The starting design was a 94-residue minibinder modelled against an oxidoreductase from Gammaproteobacteria.

Target sequence: MQIIKDQEIVDDNWLHLEDEAELIAGDFTVSLARWQAEHDTLNKHEAGLGLRLSGDDPLEEIVPDLFRFSLIVLRFPAFTDGRCYSFARLLRDRYGFKGEIRAQGDILHDQLFYMTQCGINSFEMANPNRLASAMSAFEDFSESYQATVLKPEPLYRRRP

Starting design: MTFRERDFLDLKDFGRIKAIEFLDKNGKPNFILFHFDPEEYEKLTGDFDFEKYDGYMIILSKERADRLIKELEERGFEKITYEEFEEILKEILQ

A model of the two together, with the target as the first chain:
């Protein structure tokens, strides 16, 4: 499967395991619930291990375990759902996660620049036939903005 | 990069949605972020919840954002329900 990672189209070999699937060799992701239920077994996995999060997951509960994951997948069930933008920023800025942060689900090319500013560096586009077009739009946005300092925090992130 | 904040979109069920225009190096808007105004959210719910408010945010290219605004203007901002707003979004994204 091809994805966008670090502004390049690359082949992706990660398998997103369903909660009921048997554990396999190779690079795979699990849900937060599965990680919590099978922590001891998953902790022994020798290939790449990744975690899938949704915007309603308790991010702070996995902070002690972040070093175990080389990939954090942030799920966007709708392009209007902004909860995981905050998770990306927390992972990078507060918790110092250096691995891959990936956006997955209902994502638009319009969102790629903003997602990158939040710390997301790979993208699973819902329509793989438009991967080159999405890449071109992302490059156009990057050329329109100089090398970036953190953008001003939107009003919804301020505490009154 | 520069930003220009503006008040915008009063929707029937959703209240005011605020727009932030992200400007390119030449000062031209390139994409627009739409987000729920926290003050309006508090009025609608009787409570302020950053996490719930943070959950509704739309980023569109200038072209798509302009089409959205035009559709909302033609129908009348105060008449648009949440369901109609999302139907218009789906149409624009086809």
């Amino acid at each position: 499967m091809q994805i966008i990672k670090d502004q390049e189209i690359v082949d992706d070999n990660w398998l997103h395991l369903e909660d009921e699937a048997e554990l396999i060799a190779g690079d795979f992701t699990v849900s937060l619930a599965r990680w919590q239920a099978e922590h001891d077994t998953l902790n022994k996995h020798e290939a790449g291990l990744g975690l899938r999060l949704s915007g309603d997951d308790p991010l702070e509960e996995i902070v002690p375990d972040l070093f175990r994951f080389s990939l954090i997948v942030l799920r966007f069930p709708a392009f209007t759902d902004g909860r995981c933008y905050s998770f990306a920023r927390l992972l990078r800025d507060r918790y110092g996660f250096k691995g891959e942060i990936r956006a997955q689900g209902d994502i638009l090319h319009d969102q790629l620049f903003y997602m990158t500013q939040c710390g997301i560096n790979s993208f699973e586009m819902a329509n793989p036939n438009r991967l080159a077009s999405a890449m071109s739009a992302f490059e156009d946005f990057s050329e329109s903005y100089q090398a970036t300092v953190l953008k001003p925090e939107p009003l919804y992130r301020r505490r009154p | 990069m520069t930003f220009r904040e503006r008040d915008f979109l009063d929707l029937k069920d959703f209240g005011r949605i605020k727009a932030i225009e992200f400007l390119d190096k030449n000062g031209k808007p390139n994409f627009i972020l739409f987000h729920f105004d926290p003050e309006e959210y508090e009025k609608l719910t009787g409570d302020f919840d950053f996490e719930k408010y943070d959950g509704y945010m739309i980023i569109l290219s200038k072209e798509r954002a302009d089409r959205l605004i035009k559709e909302l203007e033609e129908r009348g901002f105060e008449k648009i329900t949440y369901e109609e707003f999302e139907e218009i979004l789906k149409e624009i994204l086809q």

The binder's fourth strand and the loop before it lay along target F79, T80, G82, Y85 and Y114, held partly by backbone hydrogen bonds. Binder F31 met target F113, F141 and Y145, while binder S61 and R64 engaged target D110. All structures and binding outcomes here were computed, not measured.

The first variant was I20T+I59P+K62P. Binder I59 had rested against target Y85 and Y114; the other two had no lasting contact. The binder bearing these mutations was predicted to stick far worse than the start, and no reliable pose emerged. Proline lacks a backbone NH, so introducing it into both a strand and a helix may have strained the fold.

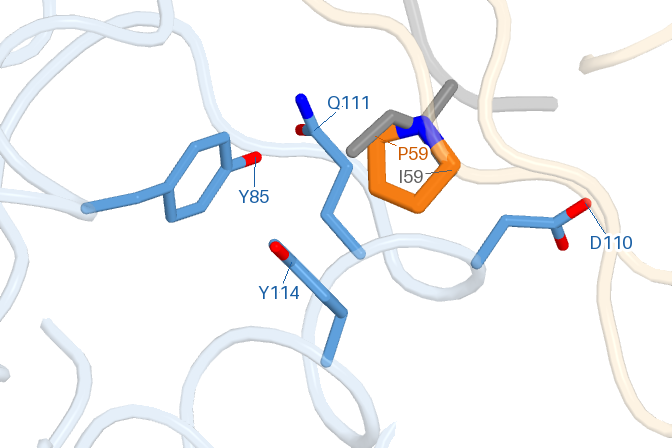
I59P near target Y85, D110, Q111 and Y114, with the old side chain gray, the new one orange and target residues blue. Each close-up shows one of several predicted models, with close polar atoms joined by dashes; only those that persist from model to model count as bonds in the text.

T45E+I59P again replaced the isoleucine touching the target's two tyrosines, along with a noncontacting helix residue. Predicted recognition was far poorer. Without a dependable pose, the mutations' effects could not be separated.

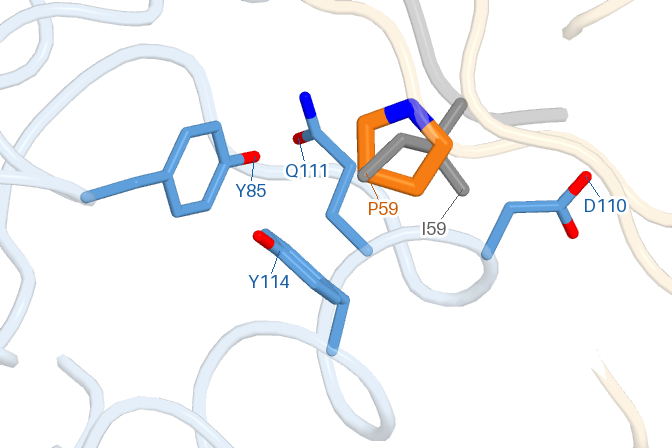
I59P beside target Y85, D110, Q111 and Y114.

M57V+I59P+K90E also altered binder M57, which bonded to the target T80 backbone and touched G82, Y85 and Y156; binder K90 had no steady partner. Engineered into the starting design, these mutations greatly loosened modelled binding and left the pose uncertain. Shortening two neighboring hydrophobic side chains may have cost too much in this setting.

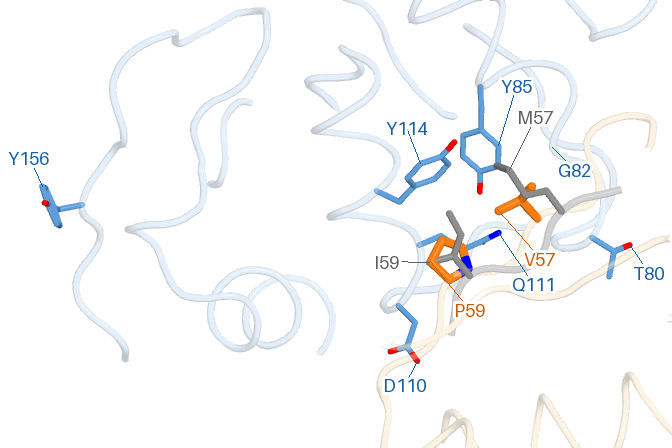
M57V and I59P with target T80, G82, Y85, D110, Q111, Y114 and Y156.

In N30Q+G55L, the original asparagine had touched target F141 and Y145 and hydrogen-bonded to S144, while the glycine had bonded to the target G82 backbone. This binder was expected to stick far worse, with no convincing placement. Glycine permits backbone shapes that leucine disfavors, which may have mattered in this loop.

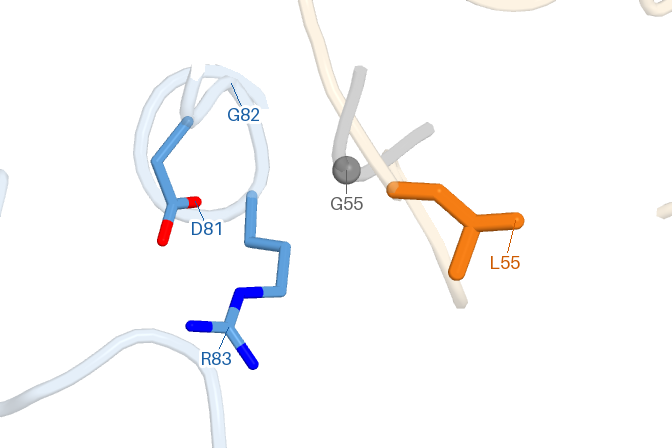
G55L near target D81, G82 and R83.

G55I+I59P changed both the glycine bonded to target G82 and the isoleucine against target Y85 and Y114. Computed recognition was poorer. The pose was again unresolved, though a branched side chain at 55 plausibly restricted the loop.

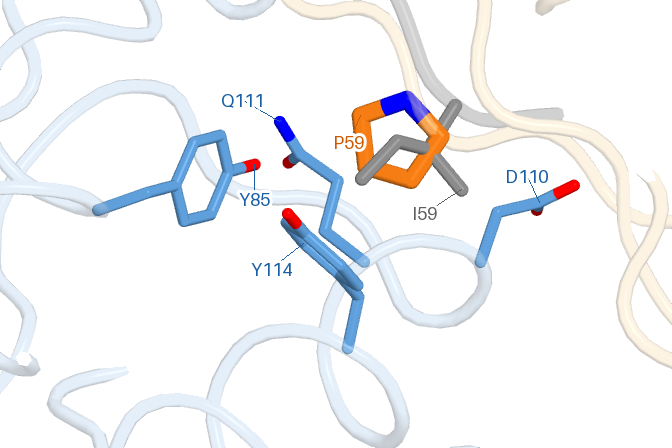
I59P with target Y85, D110, Q111 and Y114.

F31N+I59P paired the same strand mutation with removal of the binder ring that met target F113, F141 and Y145. The pair tightened predicted binding and became the current lead. The binder shifted: its N31 touched target F113, and its P59 met target F79 and Q111. Binder F22 gained target F113, and binder L60 reached target F79 as binder L89 left it. Proline was therefore acceptable here, perhaps because a smaller residue at 31 let the binder settle differently.

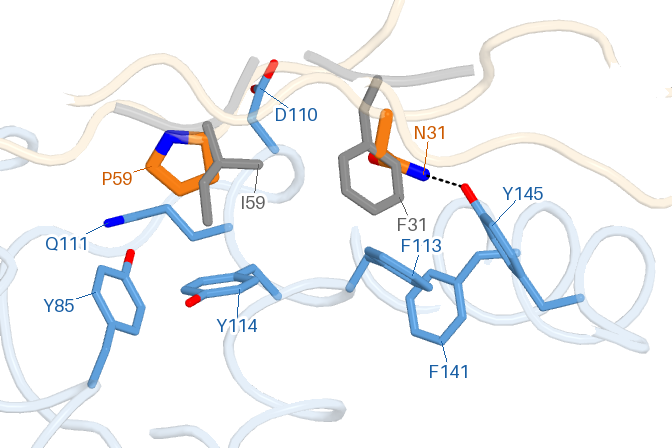
I59P and F31N among target Y85, D110, Q111, F113, Y114, F141 and Y145.

E51D+M57V shortened a noncontacting glutamate and the methionine that now touched target G82, Y85 and Y114. This binder was predicted to stick worse than the current lead. The pose moved, and binder V57 kept only target Y85. Losing its backbone bond to target T80 may have contributed.

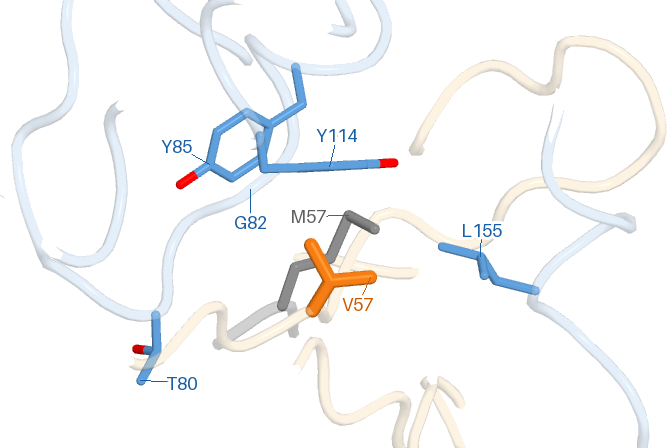
M57V near target T80, G82, Y85, Y114 and L155.

In E74K+E86I, binder E74 had no stable contact and E86 only grazed target T80. Modelled recognition was far poorer, and no trustworthy pose was found. Such slight original contacts did not explain the loss.

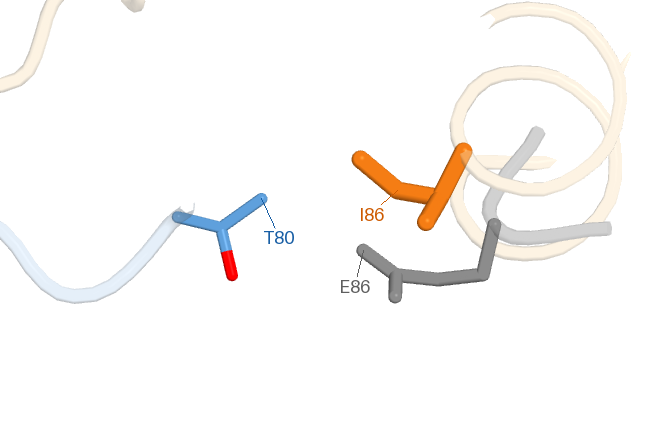
E86I beside target T80.

L33V+M57V trimmed two binder residues that both touched target Y114. Built into the current lead, they tightened predicted binding and were carried forward. Binder V33 still met target Y114. This time binder V57 kept the methionine's contacts, including the target T80 bond, and added target L155, while binder F22 gained target P152. Two compact valines may have fitted together around the tyrosine, a reminder that a mutation's value can depend on its neighbors.

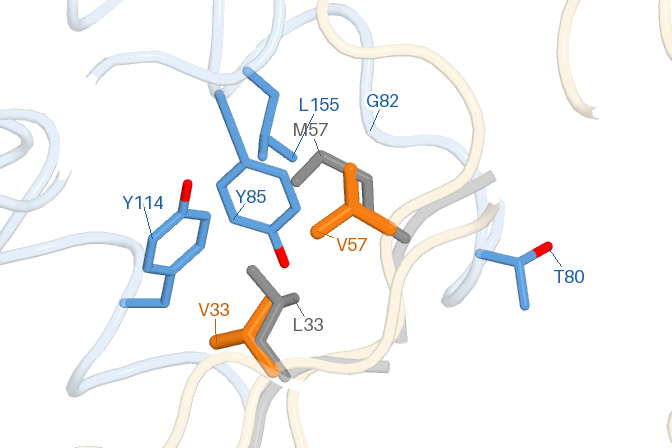
M57V and L33V with target T80, G82, Y85, Y114 and L155.

N30Q+L60F+L93R changed an asparagine brushing target S144 and Y145 and two leucines against target F79, with binder L93 also touching target L108. The resulting binder was expected to stick far worse than the current lead. Binder Q30 met target F141, both leucine replacements kept their partners, and binder R93 formed a salt bridge with target D106. However, the pose shifted and contacts with target P152 and L155 disappeared, perhaps outweighing the gains.

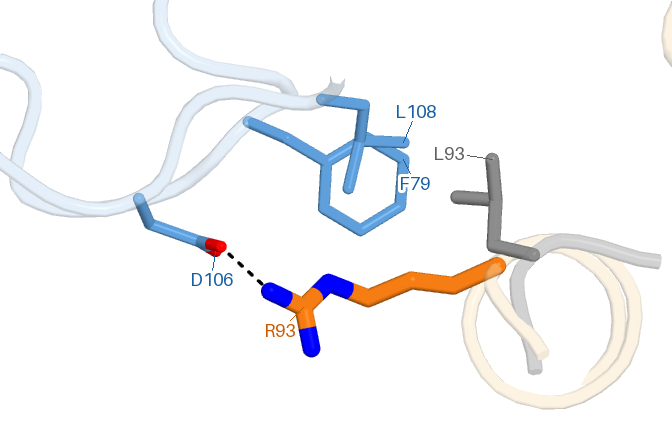
L93R near target F79, D106 and L108.

G55I+E74K replaced the glycine bonded to target G82 and a noncontacting glutamate. Predicted recognition was far poorer. Binder I55 kept the backbone bond and added contact with target G82 and R83, but the binder moved and its F22 left target P152. The extra bulk may have displaced the binder.

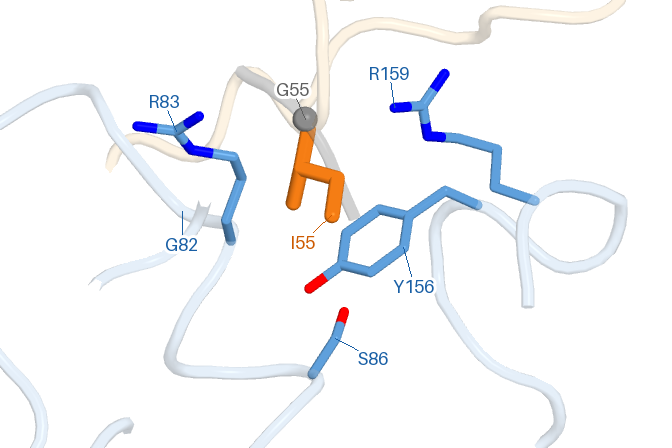
G55I among target G82, R83, S86, Y156 and R159.

In V33L+F48Y+Y56I, binder V33 had touched target Y114, binder Y56 had lain against target T80, and binder F48 had no regular partner. Together the mutations loosened computed binding. Binder L33 retained target Y114, binder I56 only skimmed target T80, and in the shifted pose binder P59 lost target F79. The result was consistent with valine suiting position 33, without isolating it.

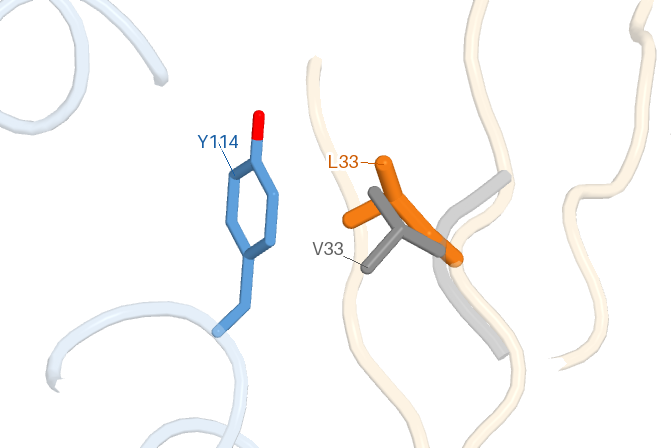
V33L beside target Y114.

I20M+N30L+K52E altered an isoleucine against target P152 and L155, the asparagine brushing target S144 and Y145, and a lysine paired with target E60. This binder was predicted to stick worse than the current lead. In a shifted pose, binder E52 and D54 formed salt bridges with target R94 and R89, respectively, and binder L30 met target F141. Yet binder M20 held no contact, and binder F3 and F22 lost target P152. The new charge pairs apparently did not repay the lost packing.

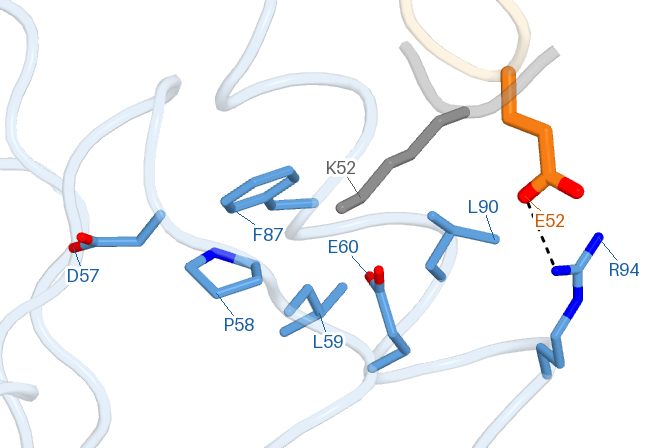
K52E with target D57, P58, L59, E60, F87, L90 and R94.

In N31L+E51M, the asparagine had touched target F113 and hydrogen-bonded to target Y145, while the glutamate had grazed target Y156. Modelled recognition was far poorer. Binder L31 met target F113 and F141, but the pose moved, the Y145 bonds vanished, and contacts with target P152 and L155 were lost. Leucine's side chain cannot hydrogen-bond, so position 31 may have benefited more from polarity than from added hydrophobic surface.

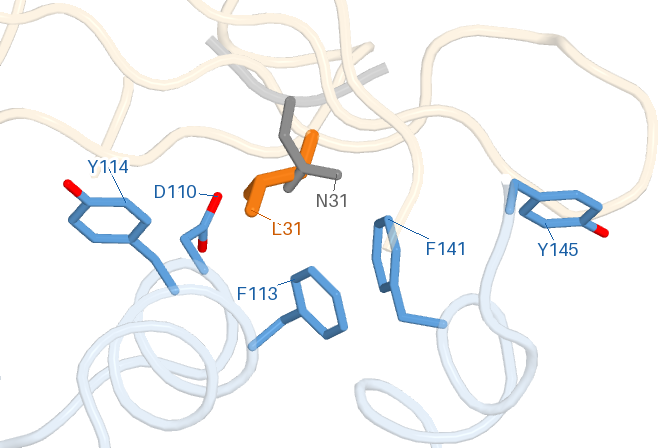
N31L among target D110, F113, Y114, F141 and Y145.

D10P+E51D+Y56I changed a noncontacting aspartate, the glutamate grazing target Y156, and the tyrosine against target T80. Introduced into the current lead, they tightened predicted binding and were kept. Binder P10 and D51 made no lasting contact, and I56 only brushed target T80. Elsewhere, binder D24 and N30 gained packing against target Y145, while binder P59 lost target F79. The benefit seemed indirect and could not be assigned to one mutation.

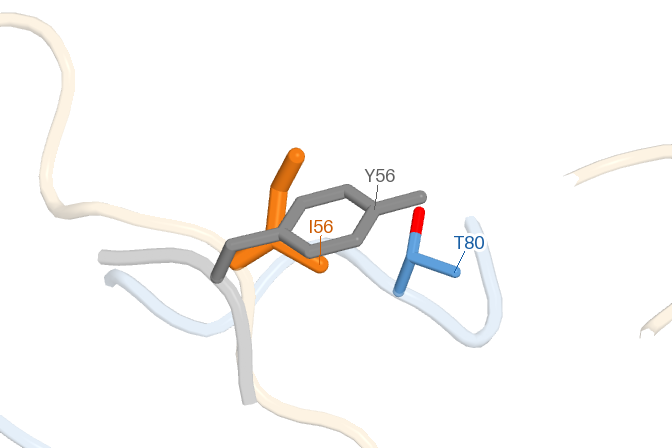
Y56I beside target T80.

D24N+G55I replaced the aspartate against target S144 and Y145 and the glycine, which now lightly touched target G82. This binder was expected to stick far worse than the current lead and had no reliable pose. Either lost charge or a restricted loop could have been responsible.

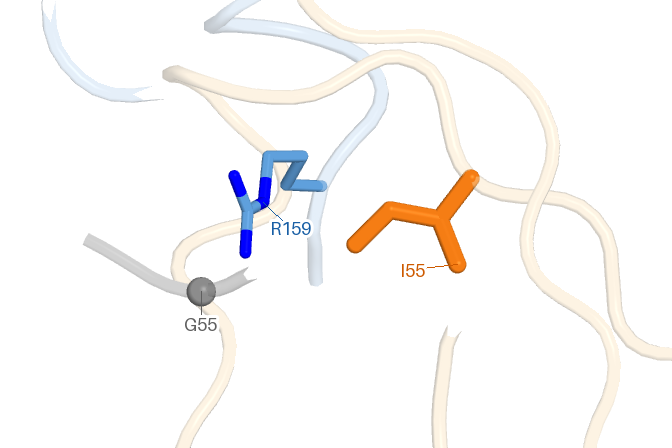
G55I near target R159, with the variant overlaid on the earlier design's pose.

D24N+N30I+G55I changed those same two residues plus the asparagine resting on target Y145. Computed recognition was far poorer. The placement was uncertain, so any separate effect of N30I remained hidden.

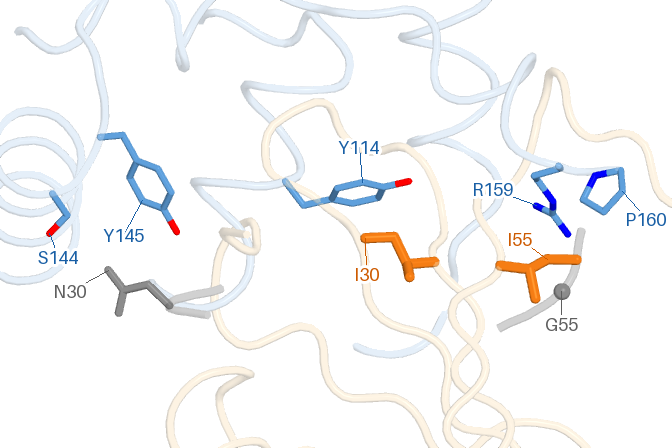
G55I and N30I with target Y114, S144, Y145, R159 and P160, overlaid on the earlier design's pose.

G15F+G55I enlarged two glycines, one without a steady contact and one skimming target G82. The mutations greatly loosened predicted binding and gave no dependable pose. Every variant replacing binder G55 had lost ground, suggesting a need for glycine's small size or flexibility, although that position was never changed alone.

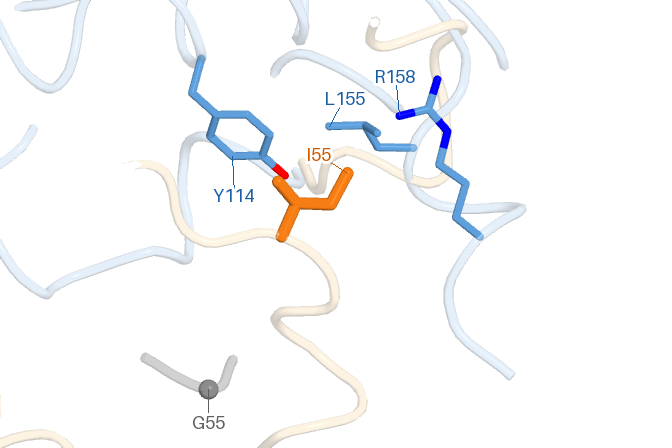
G55I near target Y114, L155 and R158, overlaid on the earlier design's pose.

The best design overall carried D10P+F31N+L33V+E51D+Y56I+M57V+I59P. It was predicted to bind far better than the start, with a confidently modelled interface.

Final design: MTFRERDFLPLKDFGRIKAIEFLDKNGKPNNIVFHFDPEEYEKLTGDFDFDKYDGIVIPLSKERADRLIKELEERGFEKITYEEFEEILKEILQ

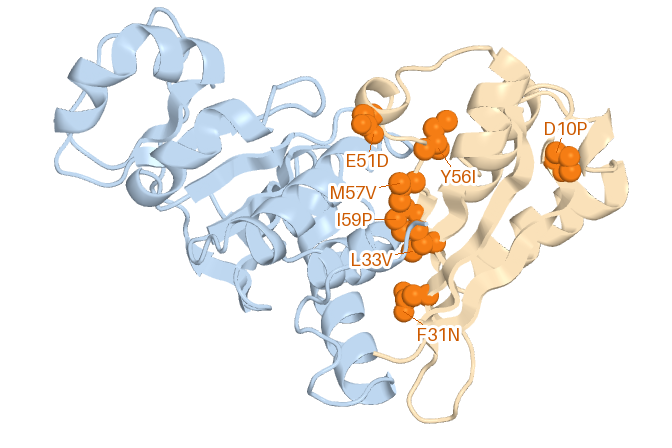
The final complex, with the target pale blue, the binder pale orange and side chains differing from the start as orange spheres.

The predictions favored compact binder side chains around target Y85 and Y114: valine at 33 and 57, with the backbone of 57 bonded to target T80, and proline at 59 when accompanied by asparagine at 31. That asparagine touched target F113 and hydrogen-bonded to target Y145, with binder F22 covering target F113 and Y114. Binder D24, K25 and N30 held the target's S144 and Y145 region. Hydrophobic binder I58, L60 and L93 covered target F79, while binder S61 and R64 supplied hydrogen bonds and a positive charge for target D110.

The predictions argued against bulky replacements for binder G55, large hydrophobic residues at 31, replacing N30, and gaining salt bridges at the expense of existing packing. Because mutations always came in groups, these preferences applied most securely to the combinations in which they appeared.